Q: The target is a YrhB domain-containing protein from Streptomycetaceae: MISKERAVGLVESLLARERLTREEPVPELAVYRVEEHAVGWLVFWNSAEYARTHDLRDNLVGSGPYLVDRHDGSIHHVPATTMAEDWGELYLRQVRGGTASDPLVIALQELLRSSGTTAAMQYLRREAPLLGLQDVKVFVAAVSGGVRPPDELVSLTWKRDTCSRPDIETLTNPVA

The starting binder is a nanobody, numbered sequentially along its chain: EVQLVESGGGLVQAGGSLRLSCVASGIRSISYFMAWYRQPPGNERDWVATILRDFLVYADSVKGRFTVSRDNAKNTLYLQMNSLEPEDTATYYCWDIIYKIWGQGTLVTVSS

Structure prediction before any mutation:
């Protein structure tokens, strides 16, 4: 389990390293807020001057926080627009992966246990409009039977008719 | 550690109303995937209602009397309980389905 202090230290090291590798002059960067979340630590950063003054003239636009995973200390960038929505759900689906971590599958399992198949199918149809009625039946039956739904159906649950929010970006080699 | 905290329980007369609240302790939030459960004295924990963003389902025993809602700005889950009956007496728990976090519970007692 990664402590708050360790998460801050990891991000501070990342910010220092990124500043040193840029050819353009950049202001000094600082962590100014940390928020606890079930999946890890949200570490907010900006220019050191903004962190001290809160003057909008010092604000680095689009700086979205880093998420430090509570278990393995991996560092992820959460875009500012993604922060306005259910980014934790996206993180579980995108980064941790697997059926056990997929919020859609977890929700279906809860509905099957509490309310039954009809509620689970209604929910899946709302959440995955690209699935046909027969696909919904197959998907829910697989979840009810404790087996992985067919990969082609799972992939359709990632696609939507509308624009999706920007992905959370996992940073490579943020810590040696 | 992130914890869920319920409030709003108490003693109420049959036919009365209560509104329960559930918030995450500290500065981080409940998920959009929440449920209410209740445990009557000496019995197993029973499902009451589920909210998956704006998709709502209720146990038959509470339909029409209970309403789940979520205030996203306050990051708070609510359970509005109307037309309370003595069999609604229980400790009520919120449950975060995604992060698998139980609240500590709030006691509701409905007297006849």
């Amino acid at each position: 389990m990664i402590s708050k202090e360790r998460a801050v230290g990891l991000v501070e090291s990342l910010l220092a390293r990124e500043r040193l590798t840029r050819e353009e002059p950049v202001p000094e960067l600082a962590v100014y807020r940390v928020e606890e979340h079930a999946v890890g630590w949200l570490v907010f950063w900006n220019s050191a001057e903004y962190a001290r003054t809160h003057d909008l003239r010092d604000n680095l636009v689009g700086s979205g926080p880093y998420l430090v995973d509570r278990h393995d200390g991996s560092i992820h960038h959460v875009p500012a627009t993604t922060m306005a929505e259910d980014w934790g759900e996206l993180y579980l689906r995108q980064v941790r992966g697997g059926t056990a971590s997929d919020p859609l599958v977890i929700a279906l399992q809860e509905l099957l246990r509490s309310s039954g198949t009809t509620a689970a199918m209604q929910y899946l149809r709302r959440e995955a409009p690209l699935l046909g009625l027969q696909d919904v039946k197959v998907f829910v039956a697989a979840v009810s039977g404790g087996v992985r739904p067919p990969d082609e159906l799972v992939s359709l649950t990632w696609k939507r008719d509308t624009c999706s929010r920007p992905d959370i970006e996992t940073l490579t080699n943020p810590v040696a | 550690e992130v914890q869920l905290v319920e409030s709003g329980g108490g003693l109420v007369q049959a036919g009365g109303s209560l509104r329960l609240s559930c918030v995450a302790s500290g500065i981080r939030s409940i998920s959009y995937f929440m449920a209410w459960y209740r445990q009557p004295p000496g019995n197993e924990r029973d499902w009451v209602a589920t909210i998956l963003r704006d998709f709502l389902v209720y146990a038959d025993s509470v339909k029409g009397r209970f309403t789940v809602s979520r205030d996203n700005a306050k990051n708070t889950l609510y359970l509005q309980m109307n037309s309370l009956e003595p069999e609604d007496t229980a400790t009520y728990y919120c449950w975060d389905i995604i992060y698998k976090i139980w609240g500590q519970g709030t006691l509701v007692t409905v007297s006849s």

A: All structures and binding outcomes here are computer predictions, not measurements.

Q: Could F55Y with W95Y boost the binder's predicted affinity for the target?

A: No, predicted binding stays level, so the starting design remains the reference. In CDR2, F55 lies against target L111, Q122, Y123 and R126; tyrosine keeps only the last two. In CDR3, either residue at 95 just grazes target E110.

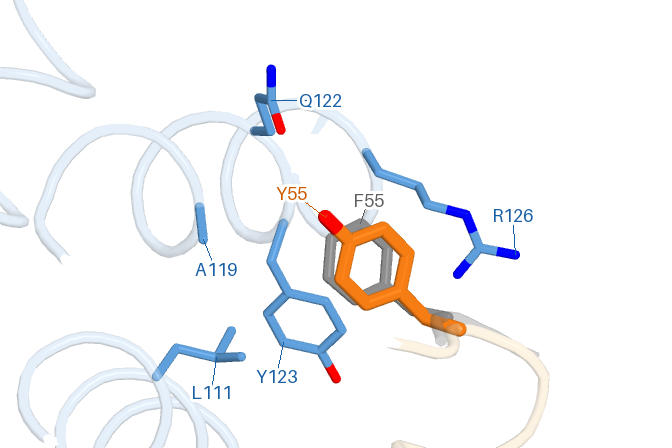
F55Y beside target L111, A119, Q122, Y123 and R126, with the old side chain gray, the new orange and target residues blue. Throughout, dashed lines are the polar contacts of just the one model drawn; only those that persist from model to model count as bonds in the text.

Q: Would the D54T variant be expected to bind less well than the reference?

A: No, comparable binding is expected, and the reference stands. Threonine gives up this CDR2 residue's salt bridge to target R126, suggesting that the charge pair adds little.

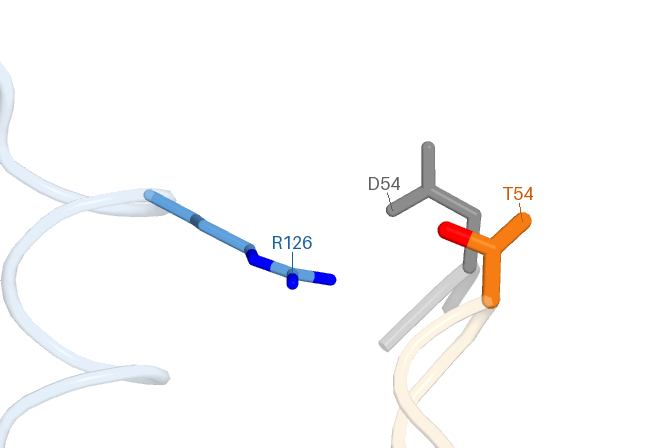
D54T beside target R126.

Q: Does G26K with L52I reduce modelled binding?

A: No, it increases predicted binding, and this variant becomes the reference. In CDR1, lysine reaches target E36, a complementary charge, where glycine had no stable contact. In CDR2, L52 touched target A107, L111 and Y123, while isoleucine keeps only Y123. Binder W47 also gains target S115, and binder I98 gains target L92. Neither substitution can be credited alone.

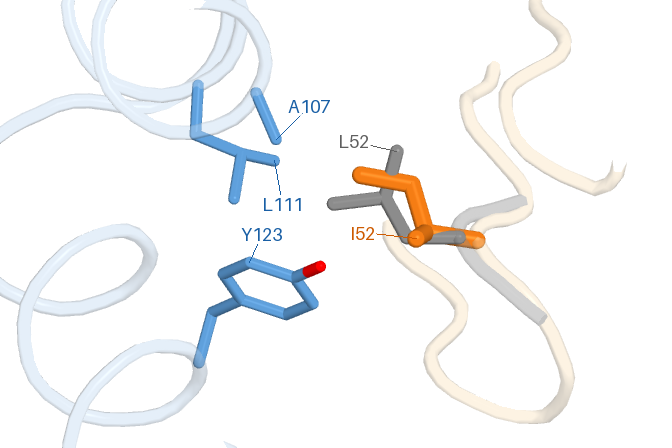
L52I beside target A107, L111 and Y123.

Q: What's the binding verdict on Y32L with F33P?

A: Unfavorable: weaker predicted binding, so both are dropped. In CDR1, position 32 shifts from target D86 to E89. The F33 ring rested on target E89, P103 and A107, whereas proline only skims E89 and A107. Losing that broad surface may matter, as may proline's constraint on the loop.

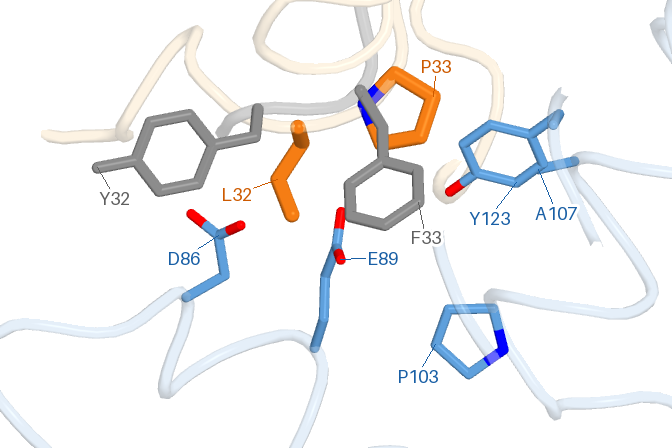
F33P and Y32L beside target D86, E89, P103, A107 and Y123.

Q: Could F55W strengthen computed binding?

A: No, it is predicted to weaken it, so F55 stays. Tryptophan keeps phenylalanine's partners and adds target A119, but the binder's framework Y37 loses its hydrogen bond to target E110, which binder T50 takes up. The larger ring may shift the binder's seating.

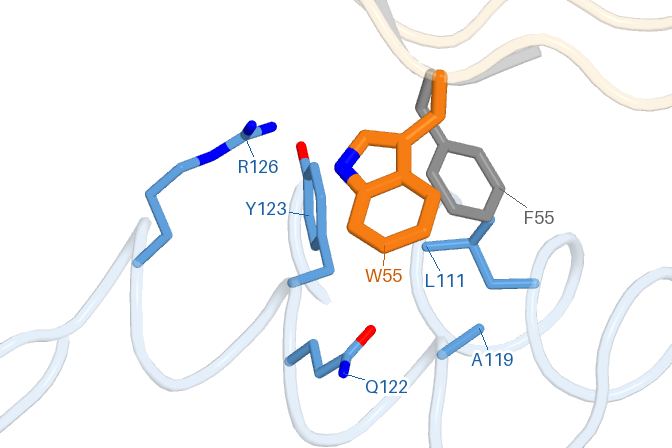
F55W beside target L111, A119, Q122, Y123 and R126, with the old binder laid onto the new pose.

Q: Would R28L with F55D be expected to bind less well than the reference?

A: Yes, weaker binding is predicted, and neither is kept. CDR1 position 28 makes only glancing contact either way. D55 trades the ring's packing for a salt bridge to target R126, while binder D54 loses its own. Moving a charge pair probably cannot repay the lost nonpolar contact.

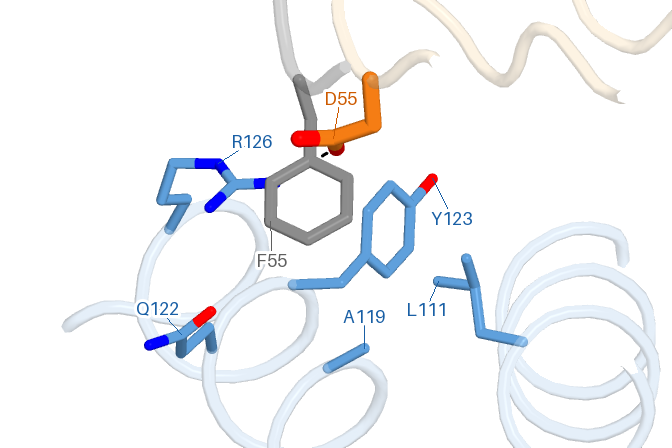
F55D beside target L111, A119, Q122, Y123 and R126.

Q: Does D54E with I97H reduce modelled binding?

A: Yes, predicted binding falls sharply, and the reference stands. Binder D54 paired with target R126, and I97 in CDR3 lay against target I106 and E110. The variant cannot be placed reliably on the target, so there are no new contacts to explain the loss.

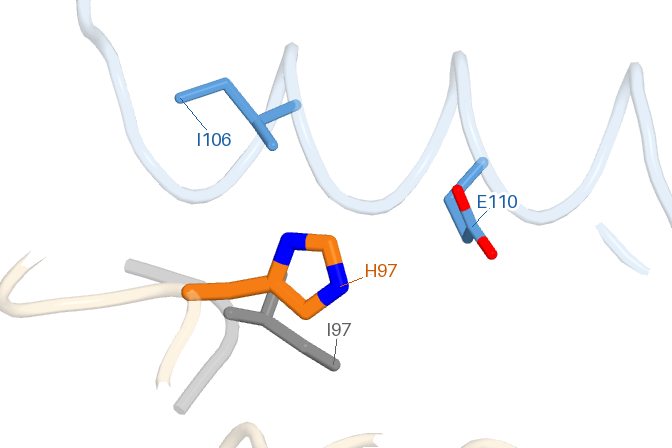
I97H beside target I106 and E110.

Q: What's the verdict on I97L?

A: Unfavorable: weaker computed binding, so I97 stays. Leucine touches the same target residues, I106 and E110, and small shifts elsewhere offer no clear explanation. Isoleucine's branching near the backbone may suit this loop better.

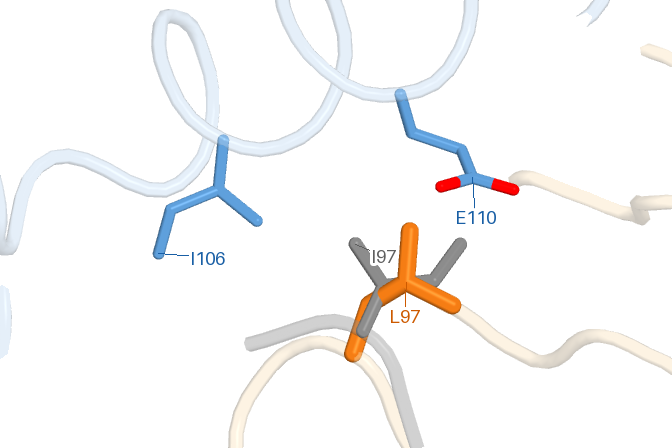
I97L beside target I106 and E110.

Q: Could T50N with Y99R boost computed affinity?

A: No, predicted affinity drops greatly, and both are discarded. In CDR2, position 50 goes from brushing target L111 and S114 to hydrogen bonding with S114. But Y99 in CDR3 nestled among target H37, A38, V39, G88 and L92, and arginine merely grazes E89. That largely nonpolar patch probably suits a ring better than a charge.

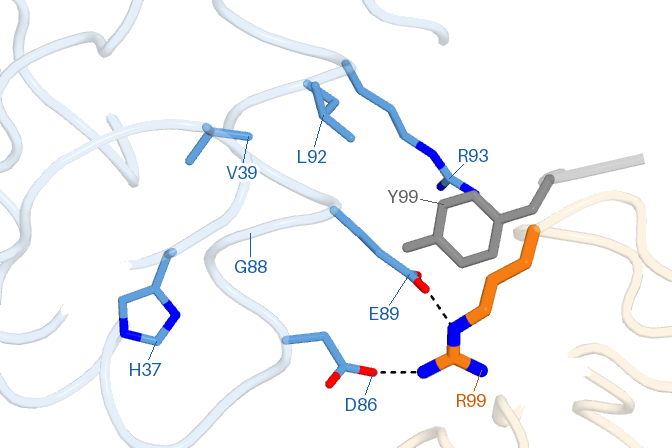
Y99R beside target residues including H37, V39, G88, E89 and L92.

Q: Is weaker binding predicted for R53Y with I97R?

A: Yes, far weaker binding is predicted, so neither carries forward. R53 in CDR2 formed salt bridges with target D86, E89 and E127, which tyrosine cannot do, and R97 puts a long, charged chain where isoleucine met target I106 and E110. Either could be responsible, as the variant has no dependable modelled pose.

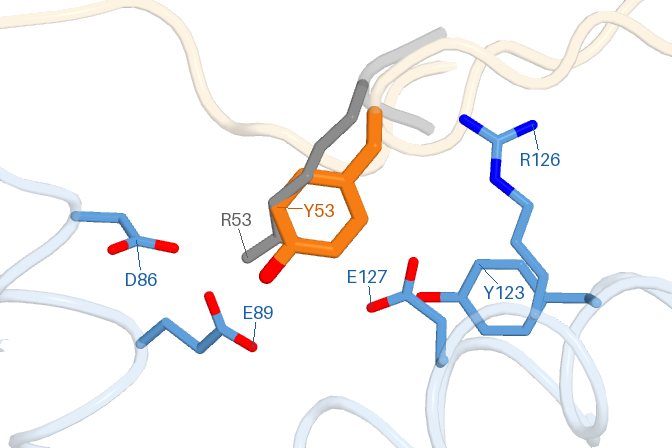
R53Y beside target D86, E89, Y123, R126 and E127, with the variant laid onto the earlier design's pose.

Q: Does Y32I with T50A reduce modelled binding?

A: Yes, by a large predicted margin, and the reference is unchanged. Local contacts explain little: position 32 still touches target D86, and position 50 loses only faint contacts. Elsewhere, binder F33, Y37 and W47 lose links to target E89, E110 and S115 respectively, hinting at a wider shift.

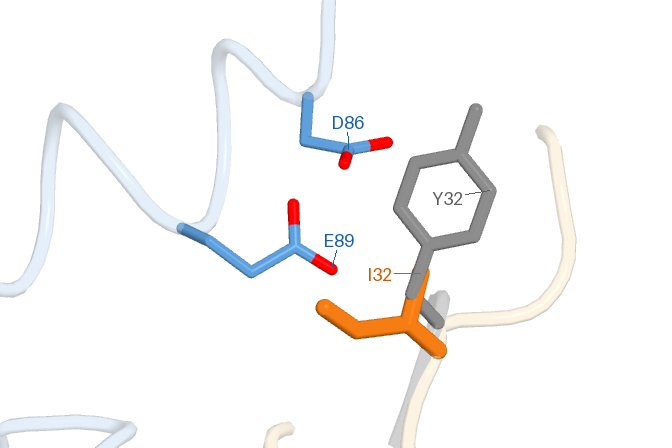
Y32I beside target D86 and E89.

Q: What's the binding verdict on D54Q with F55Y?

A: Unfavorable: much weaker predicted binding, so both are dropped. Q54 lacks the salt bridge to target R126, and Y55 retains only target L111. Losing that bridge and introducing Y55 were each tolerated in earlier variants, so the two may loosen CDR2 together, though glutamine itself or the changed reference could matter.

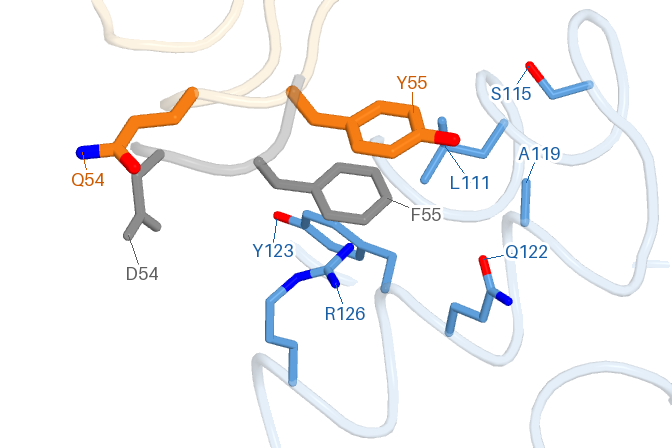
F55Y and D54Q beside target L111, S115, A119, Q122, Y123 and R126.

Q: Could R28V with I98L boost computed binding?

A: Yes, a boost is predicted, making this the new reference. R28 only skimmed the target, whereas valine settles against target E35 and H37, and its backbone hydrogen bonds to that of E36. Valine favors extended backbones, which may help it pair with this strand. In CDR3, position 98 keeps target L92 and P103 and exchanges I106 for E89. Binder W95 also gains a hydrogen bond to target E110. The credit belongs to the pair.

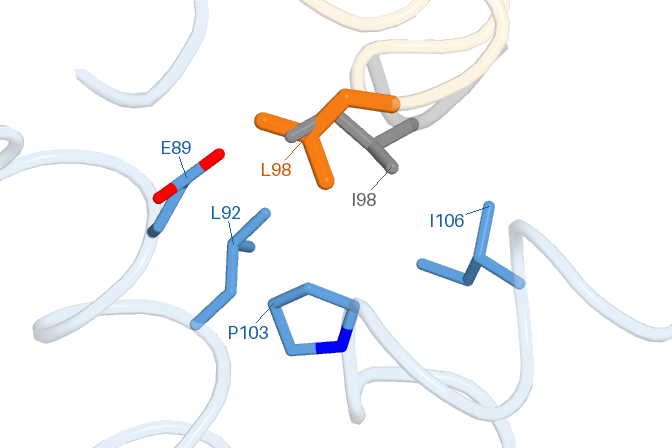
I98L beside target E89, L92, P103 and I106.

Q: Would the I97Y variant be expected to bind less well?

A: Yes, far weaker binding is predicted, so I97 remains. Isoleucine rested on target E110; tyrosine hardly reaches I106, and binder F33 slips off target E89 and P103. As with the other replacements at 97, a strict shape requirement seems plausible.

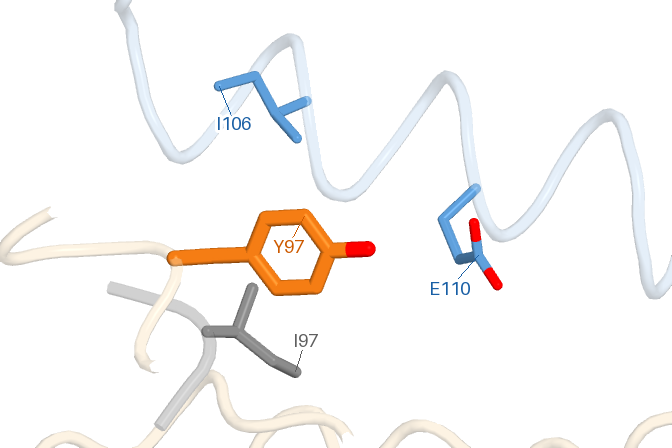
I97Y beside target I106 and E110.

Q: Does Y32K reduce modelled binding?

A: No, it increases predicted binding and joins the reference. Lysine preserves tyrosine's contact with target D86 and adds a salt bridge to it. With no other substitution involved, matching this acidic patch is the likely reason.

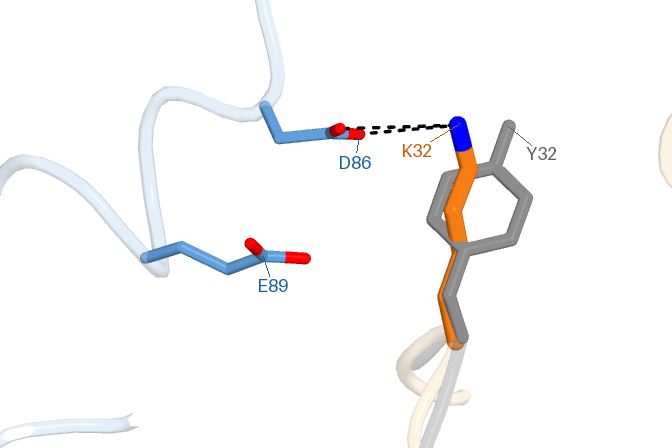
Y32K beside target D86 and E89.

Q: What's the verdict on K26R?

A: Indifferent: no real predicted change, so K26 stays. In the reference, lysine forms a salt bridge with target E36, which arginine only brushes. That bridge appears dispensable.

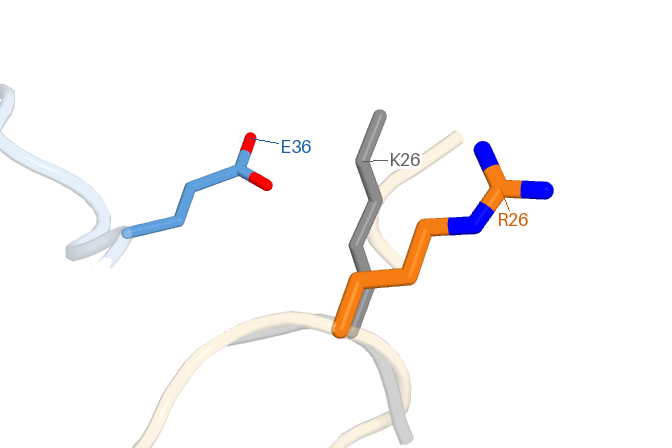
K26R beside target E36.

Q: Which design comes out best overall?

A: The one carrying G26K, R28V, Y32K, L52I and I98L, predicted to bind far better than the start, with a confidently modelled interface: EVQLVESGGGLVQAGGSLRLSCVASKIVSISKFMAWYRQPPGNERDWVATIIRDFLVYADSVKGRFTVSRDNAKNTLYLQMNSLEPEDTATYYCWDILYKIWGQGTLVTVSS

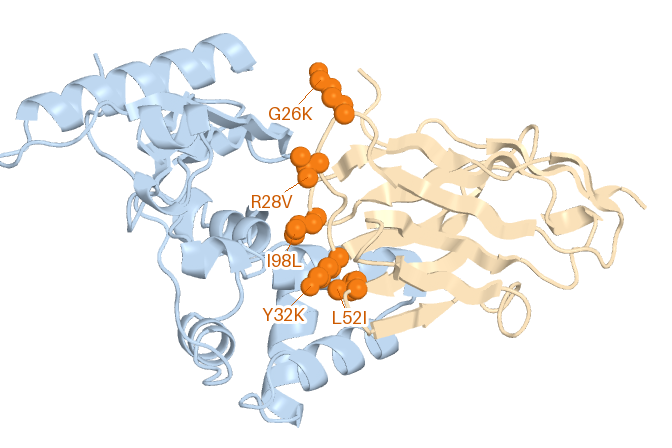
The whole final complex, with the target pale blue, the binder pale orange and side chains that differ from the start as orange spheres.

Q: What does this target want from a binder?

A: The predictions favor nonpolar packing flanked by complementary charges. That means aromatic binder residues at three sites: F33 against target P103 and A107, F55 against target L111 and Y123, and Y99 against target A38, V39 and L92. The binder's branched I52, I97 and L98 fill in along the target helices, its W47 covers target S114 and S115, and its Y37 and W95 hydrogen bond to target E110.

They also favor positive side chains at binder 32 and 53, facing target D86 and E89, and a CDR1 with K26 and V28 lying along the target's E35 to H37 strand. Among the gains, only K32 is isolated, and the salt bridges from binder K26 and D54 each look optional.

The predictions argue against replacing binder I97, even with leucine, or enlarging F55 to tryptophan. On the less direct evidence of paired substitutions, they also disfavor removing the binder's rings at 33, 55 or 99, losing R53, replacing T50, putting leucine or isoleucine at 32, or changing 54 and 55 together.